Q: The target is a DUF7064 domain-containing protein from Solirubrobacterales.

Target sequence: MNAATPDGSVSLHAWESSALGARHRLGYVNRGGEIAVITDLRVESSLDDALVHRSLTATILDETGRETVFTAAYRAGVALPFSGLLLYENAMDATIDGAPAIAHVEHGWPQPYVEQLRR

Starting minibinder: MRRRRARPDVRADPADYTPEEKAEAVEEIIEHLERLLEASPRDPILRAFLRAKLAFLREALEELEEEA

Predicted complex (target, then binder):
Amino acid sequence: MNAATPDGSVSLHAWESSALGARHRLGYVNRGGEIAVITDLRVESSLDDALVHRSLTATILDETGRETVFTAAYRAGVALPFSGLLLYENAMDATIDGAPAIAHVEHGWPQPYVEQLRR
Amino acid sequence: MRRRRARPDVRADPADYTPEEKAEAVEEIIEHLERLLEASPRDPILRAFLRAKLAFLREALEELEEEA
Repeated sequence: MNAATPDGSVSLHAWESSALGARHRLGYVNRGGEIAVITDLRVESSLDDALVHRSLTATILDETGRETVFTAAYRAGVALPFSGLLLYENAMDATIDGAPAIAHVEHGWPQPYVEQLRR
Repeated sequence: MRRRRARPDVRADPADYTPEEKAEAVEEIIEHLERLLEASPRDPILRAFLRAKLAFLREALEELEEEA
């Protein structure tokens, strides 16, 4: 998840990954140039049959104890093969704490998994 | 000035887009990420990520245009 308000007052850069059965959550919220590292990230999304997140809500807790709410709606996307994945690059129309924001959400699916679901 | 290709159906599966439809979608995403880059002047880490993503998408667009 990558987003900013158009005036640049808030930006965020967050990701979640799995490795060997573990989940790693990294990222930050930037308010006025002050970086706060994310300590907890809860994501809820509406995933369709095309494995596209049509809507997404993230509750973001940072090291200062502040909570940030990110919402996003799918605008456009493409699926590109990359290193055994089908990599989805999504342009999203979003909000950060209710303020309009520009957002990008990237996610990848293993190609065999995508083929299995399409059967 | 090049005429725009037919706009792909956003409700369709983007994995099933033709190369022409993928190129159109990539162009829209590039424009969107350029706006996000302009909105993040005080975030150098996000800006570096966006520049790398734009480079990836621009290369993908060139390959798709060769296929179209």

A: Every structure and binding outcome here is computed rather than measured.

Q: The first candidate puts tyrosine in place of binder Asp13, which touches target Ala50 and salt-bridges Arg118, and leucine in place of binder Phe49, which touches target Asn2, His13 and His104. Does the pair help, hurt or make no difference?

A: No real predicted difference, so the start remains the running best. Tyr13 trades the salt bridge for wider packing and hydrogen bonds to the target backbone at Asp49 and Leu117, while Leu49 keeps only target His13. A gain may offset a loss.

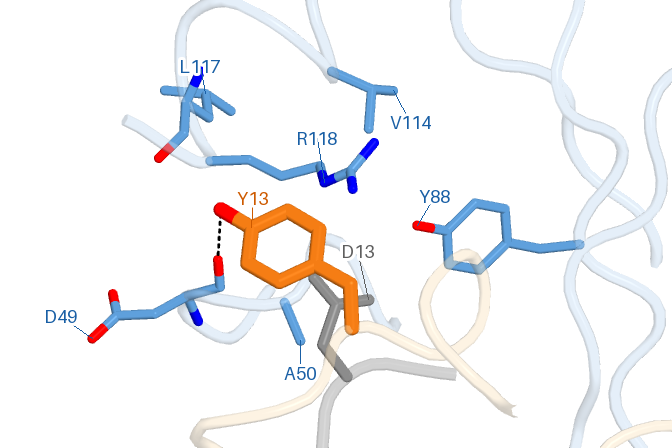
Tyrosine (orange) in place of Asp13 (gray), with target residues including Asp49, Ala50 and Arg118 in blue. In every panel, a dashed line is a polar contact in that particular model; the discussion ignores those that don't recur across predictions.

Q: In the binder's first helix, valine replaces Ile29, which touches target Gly77 and Val78. Leucine replaces His32, which touches target Ala91 and Ile102 and hydrogen-bonds to the backbone of Met92 and Ala103. True or false: predicted binding weakens.

A: False; it is roughly equal. Val29 shifts to target Glu89, and Leu32 lies against target Ala91, Ile102, Ala103 and His104. Nonpolar packing may compensate for the lost hydrogen bonds.

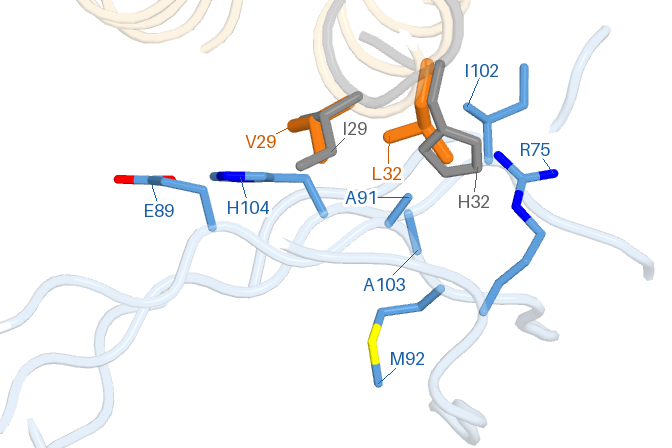
Leucine in place of His32 and valine in place of Ile29, with target Glu89, Ala91 and Ile102.

Q: Lys53, in the binder's second helix, touches target His104 and salt-bridges Glu89 and Glu106. Does arginine in its place tighten or loosen the modelled complex?

A: Neither. Arg53 loses target His104 but keeps both salt bridges, so either positive side chain seems to suit this acidic patch.

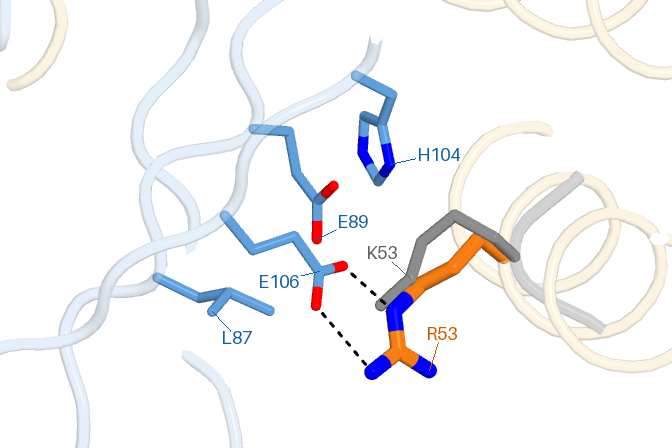
Arginine in place of Lys53, with target Glu89, His104 and Glu106.

Q: Should I prioritize leucine in place of binder Ile29, which rests on target Gly77 and Val78?

A: There is no particular reason to; predicted binding is about the same. Leu29 meets target Glu89 and Ala91 instead, apparently an even exchange.

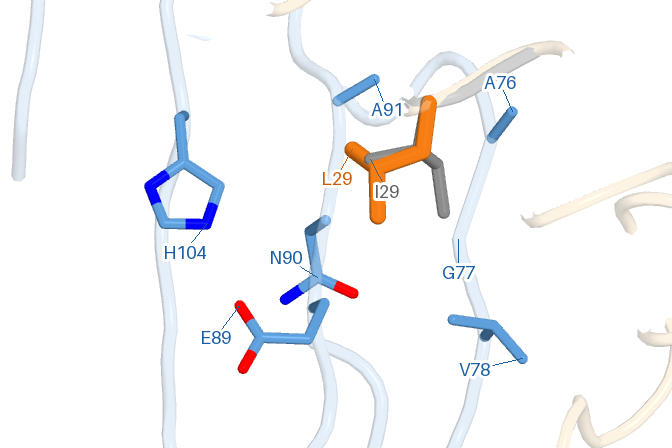
Leucine in place of Ile29, with target Gly77, Val78, Glu89 and Ala91.

Q: Histidine replaces binder Ser40, which grazes target Ala4, and valine replaces binder Leu57, which touches target Glu89. Better, worse or tie?

A: Worse, in the prediction. His40 hydrogen-bonds to target Ser11, but the shorter Val57 hardly reaches target Glu89. Binder Arg42 also loses its bond to target Asn30, and binder Asp16 its salt bridge. Histidine may disturb the adjoining loop, though neither mutation is tested alone.

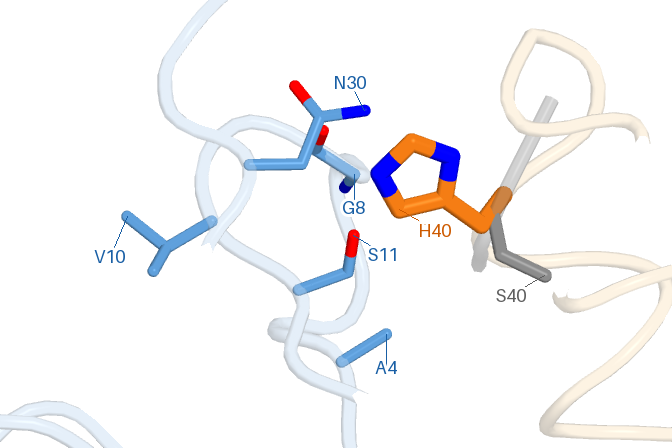
Histidine in place of Ser40, with target Ala4, Ser11 and Asn30.

Q: Glu28, in the binder's first helix, salt-bridges target Arg75 and touches Ala76. With leucine in its place, is the binder less sticky?

A: No, it is predicted to be about equally sticky. Leu28 makes no lasting target contact, suggesting that the salt bridge adds little.

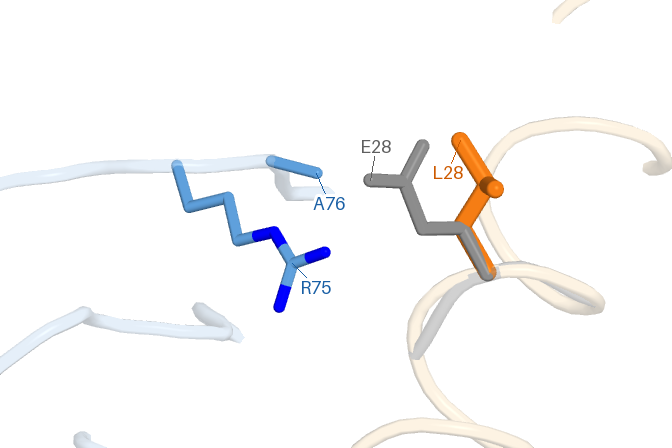
Leucine in place of Glu28, with target Arg75 and Ala76.

Q: Rate two mutations in the binder's loops: threonine in place of Asp16, which salt-bridges target Arg118, and arginine in place of Pro41, which has no stable target contact.

A: They help predicted binding, and both carry forward in the new running best. Thr16 has no lasting target contact, while Arg41 lies against target Asp7 and hydrogen-bonds to the backbone of Pro6 and Asp7. This hold on an acidic loop plausibly explains the gain, but the two mutations' effects cannot be separated.

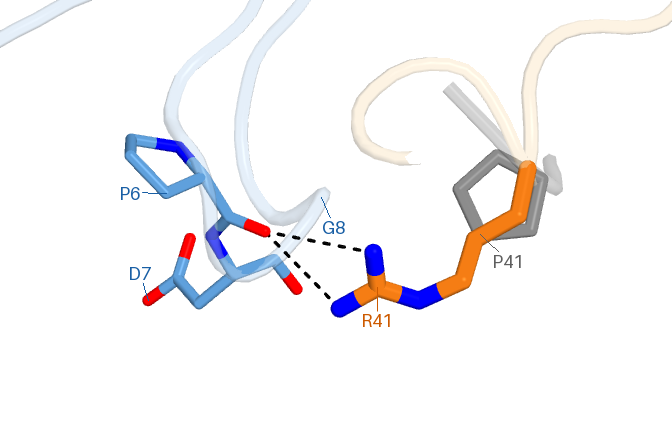
Arginine in place of Pro41, with target Pro6, Asp7 and Gly8.

Q: Binder Leu57 now only brushes target Leu80 and Glu89. True or false: with phenylalanine in its place, predicted binding falls below the running best.

A: False; it stays about level. Phe57 rests against target Glu89, but binder Val26, Phe49 and Lys53 each lose a contact, perhaps cancelling any benefit of the larger ring.

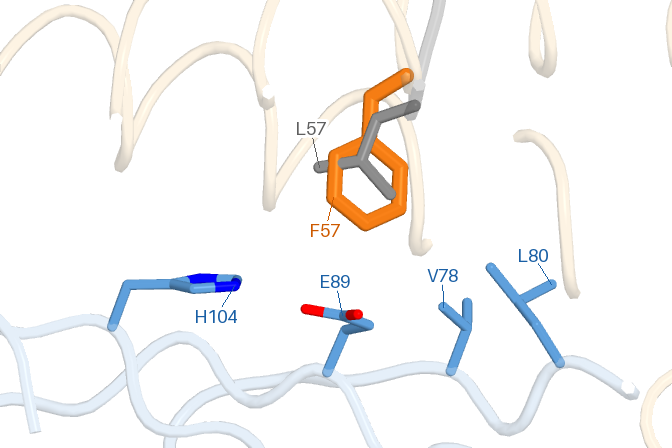
Phenylalanine in place of Leu57, with target Leu80 and Glu89.

Q: On this running best, does arginine in place of binder Lys53, which pairs with target Glu89 and Glu106, tighten or loosen the modelled complex?

A: Neither. Arg53 bridges only to target Glu106 this time, which appears to be enough.

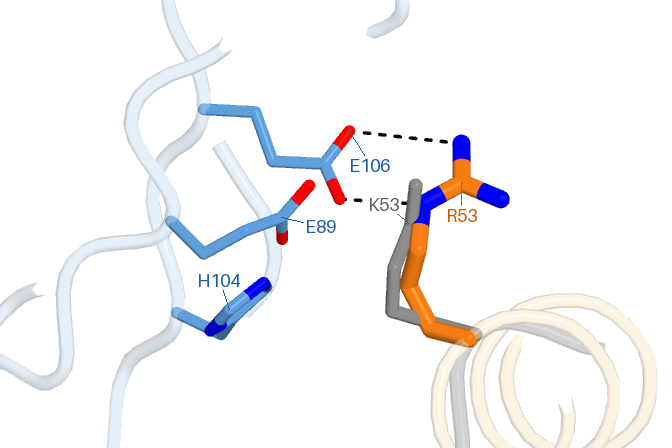
Arginine in place of Lys53, with target Glu89 and Glu106.

Q: Proline replaces binder Thr16, which lacks a steady partner. Asparagine replaces binder Arg42, which hydrogen-bonds to target Asn30 and Gly32. Is this candidate a priority?

A: Not especially; expected binding hardly moves. Pro16 skims target Gly77 and Val78. Asn42 swaps target Gly32 for Gly8 and keeps the Asn30 bond, probably because that bond uses the binder's backbone.

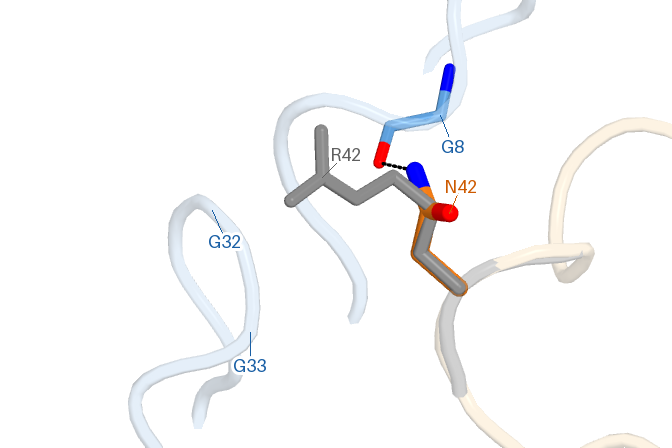
Asparagine in place of Arg42, with target Gly8, Gly32 and Gly33.

Q: Tag isoleucine in place of binder Glu28, the partner of target Arg75 and Ala76: better, worse or tie?

A: A predicted tie. Ile28 scarcely reaches either residue, while binder His32 gains a hydrogen bond to target Arg75. The salt bridge again looks dispensable.

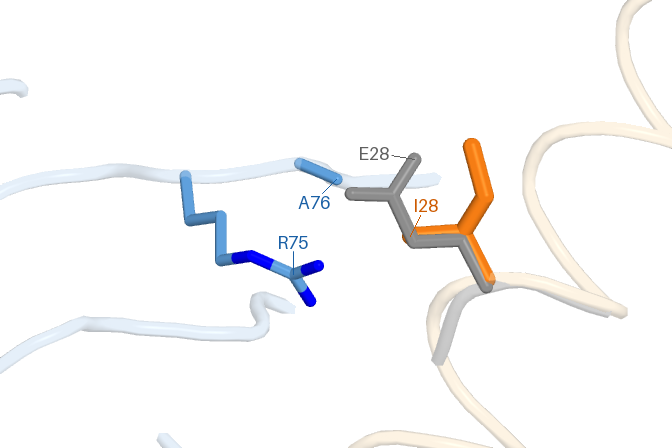
Isoleucine in place of Glu28, with target Arg75 and Ala76.

Q: Binder Asp13 now touches just target Ala50. Does tyrosine in its place, on its own, make the binder less sticky?

A: No, about equally sticky in the model. Tyr13 also touches only target Ala50, so the ring seems to add nothing.

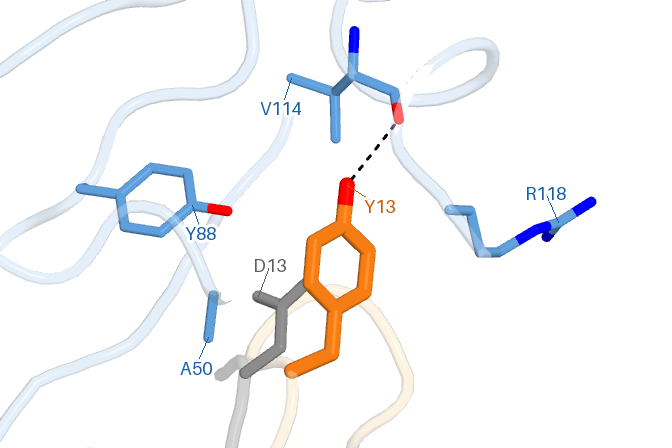
Tyrosine in place of Asp13, with target Ala50, Val114 and Arg118.

Q: Rate glutamine in place of binder Asp13, beside target Ala50, together with aspartate in place of binder Glu28, which pairs with target Arg75.

A: Neutral for predicted binding. Gln13 keeps target Ala50 and adds a hydrogen bond to the backbone of target Asp49. Asp28 loses the salt bridge, probably because it is too short.

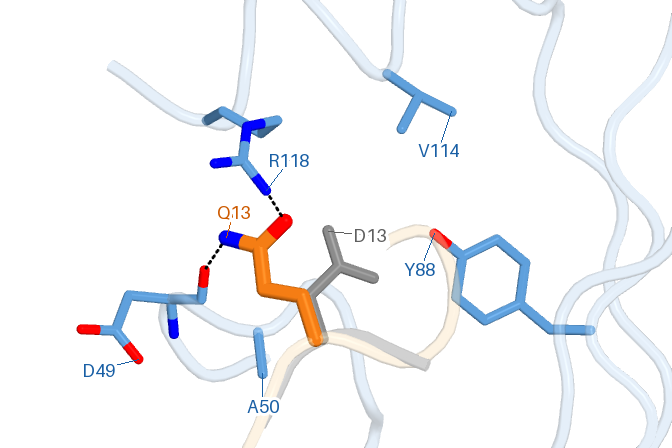
Glutamine in place of Asp13, with target Asp49 and Ala50.

Q: Leu64, late in the binder's second helix, grazes target Leu80. True or false: methionine in its place weakens predicted binding.

A: False; it is much the same. Met64 makes the same glancing contact, so this position seems peripheral.

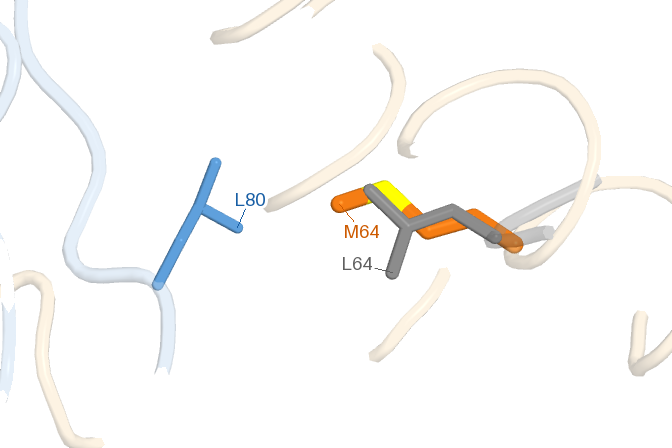
Methionine in place of Leu64, with target Leu80.

Q: Serine replaces binder Arg11, whose backbone hydrogen-bonds to target Arg54. Methionine replaces binder Phe49, which lies on target Asn2, His13 and His104. Does the modelled complex tighten or loosen?

A: Neither. Ser11 only brushes target Arg54, and Met49 keeps just target His13. The contacts do not explain why these losses are tolerated.

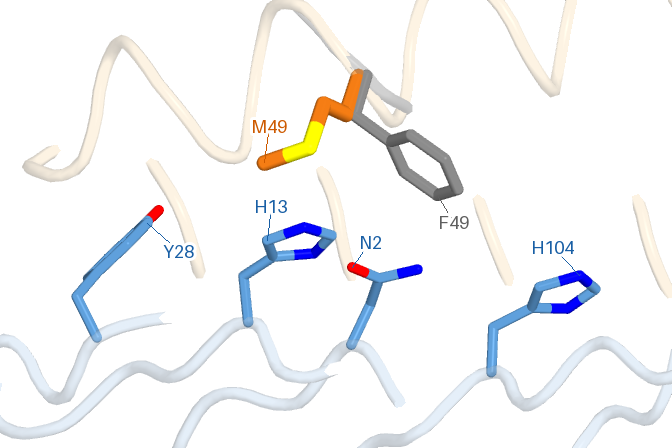
Methionine in place of Phe49, with target Asn2, His13 and His104.

Q: Should I prioritize valine in place of binder Glu28, which contacts target Arg75 and Ala76?

A: Nothing argues for it; predicted binding is essentially unchanged. As with isoleucine, Val28 makes little contact and binder His32 bonds to target Arg75. Position 28 apparently needs no charge.

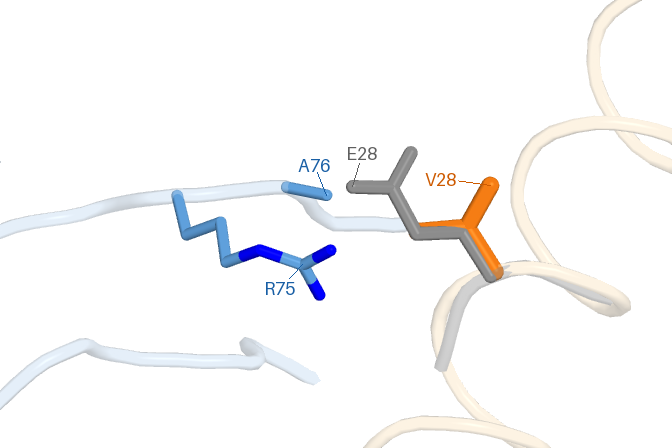
Valine in place of Glu28, with target Arg75 and Ala76.

Q: Ala12, in the binder's opening loop, lightly touches target Ala50 and Arg54. Is aspartate in its place better, worse or a tie?

A: Better in the prediction, so it joins the running best. The backbone of Asp12 hydrogen-bonds to target Arg54, while binder Val10 loses that bond, and binder Pro14 trades target Tyr88 for Gly77. A negative charge near the arginine may help settle the loop, although no salt bridge appears.

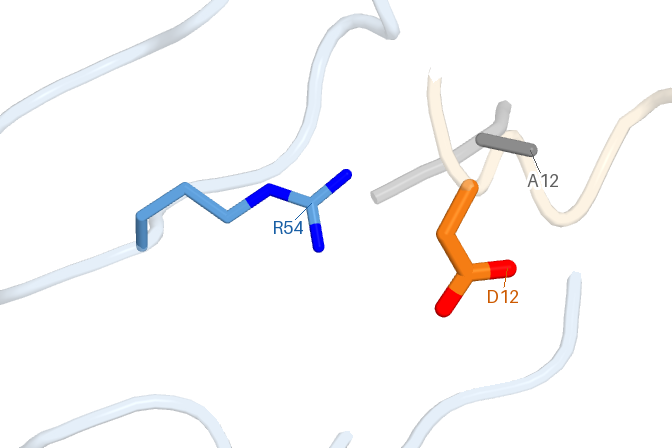
Aspartate in place of Ala12, with target Arg54.

Q: Which design is best overall?

A: The one with aspartate in place of Ala12, threonine in place of Asp16 and arginine in place of Pro41. It is predicted to bind far better than the start, with a confidently modelled interface.

Final sequence: MRRRRARPDVRDDPATYTPEEKAEAVEEIIEHLERLLEASRRDPILRAFLRAKLAFLREALEELEEEA

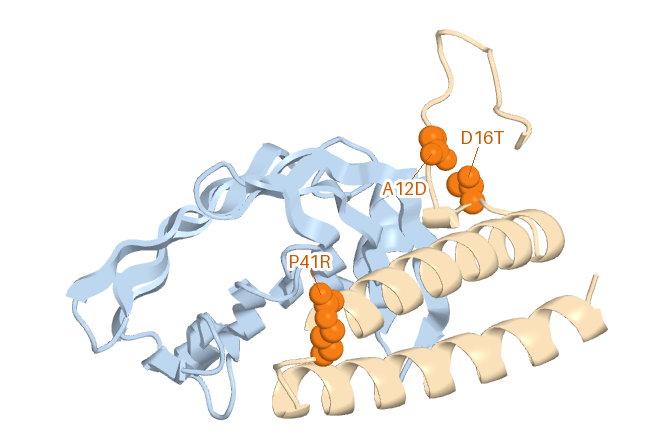
The final complex, with the target pale blue, the binder pale orange and side chains that differ from the start as orange spheres.

Q: What does this target want from a binder?

A: The predictions favor polar contacts from the binder's loops: Asp12 beside target Arg54, and Arg41, introduced along with Thr16, against target Pro6 and Asp7.

The helices supply most of the modelled packing. Nonpolar binder residues 26 and 29 cover target Val78, and binder His32 and Leu36 cover target Ile102. A positive residue at binder position 53 faces target Glu89 and Glu106, while position 49 accepts phenylalanine, leucine or methionine against target His13. Binder Asp43 hydrogen-bonds to target Ser11 and Tyr28, though its importance is untested.

The predictions give little reason to vary binder positions 13, 28 or 64, and they favor avoiding the combination of histidine at 40 and valine at 57.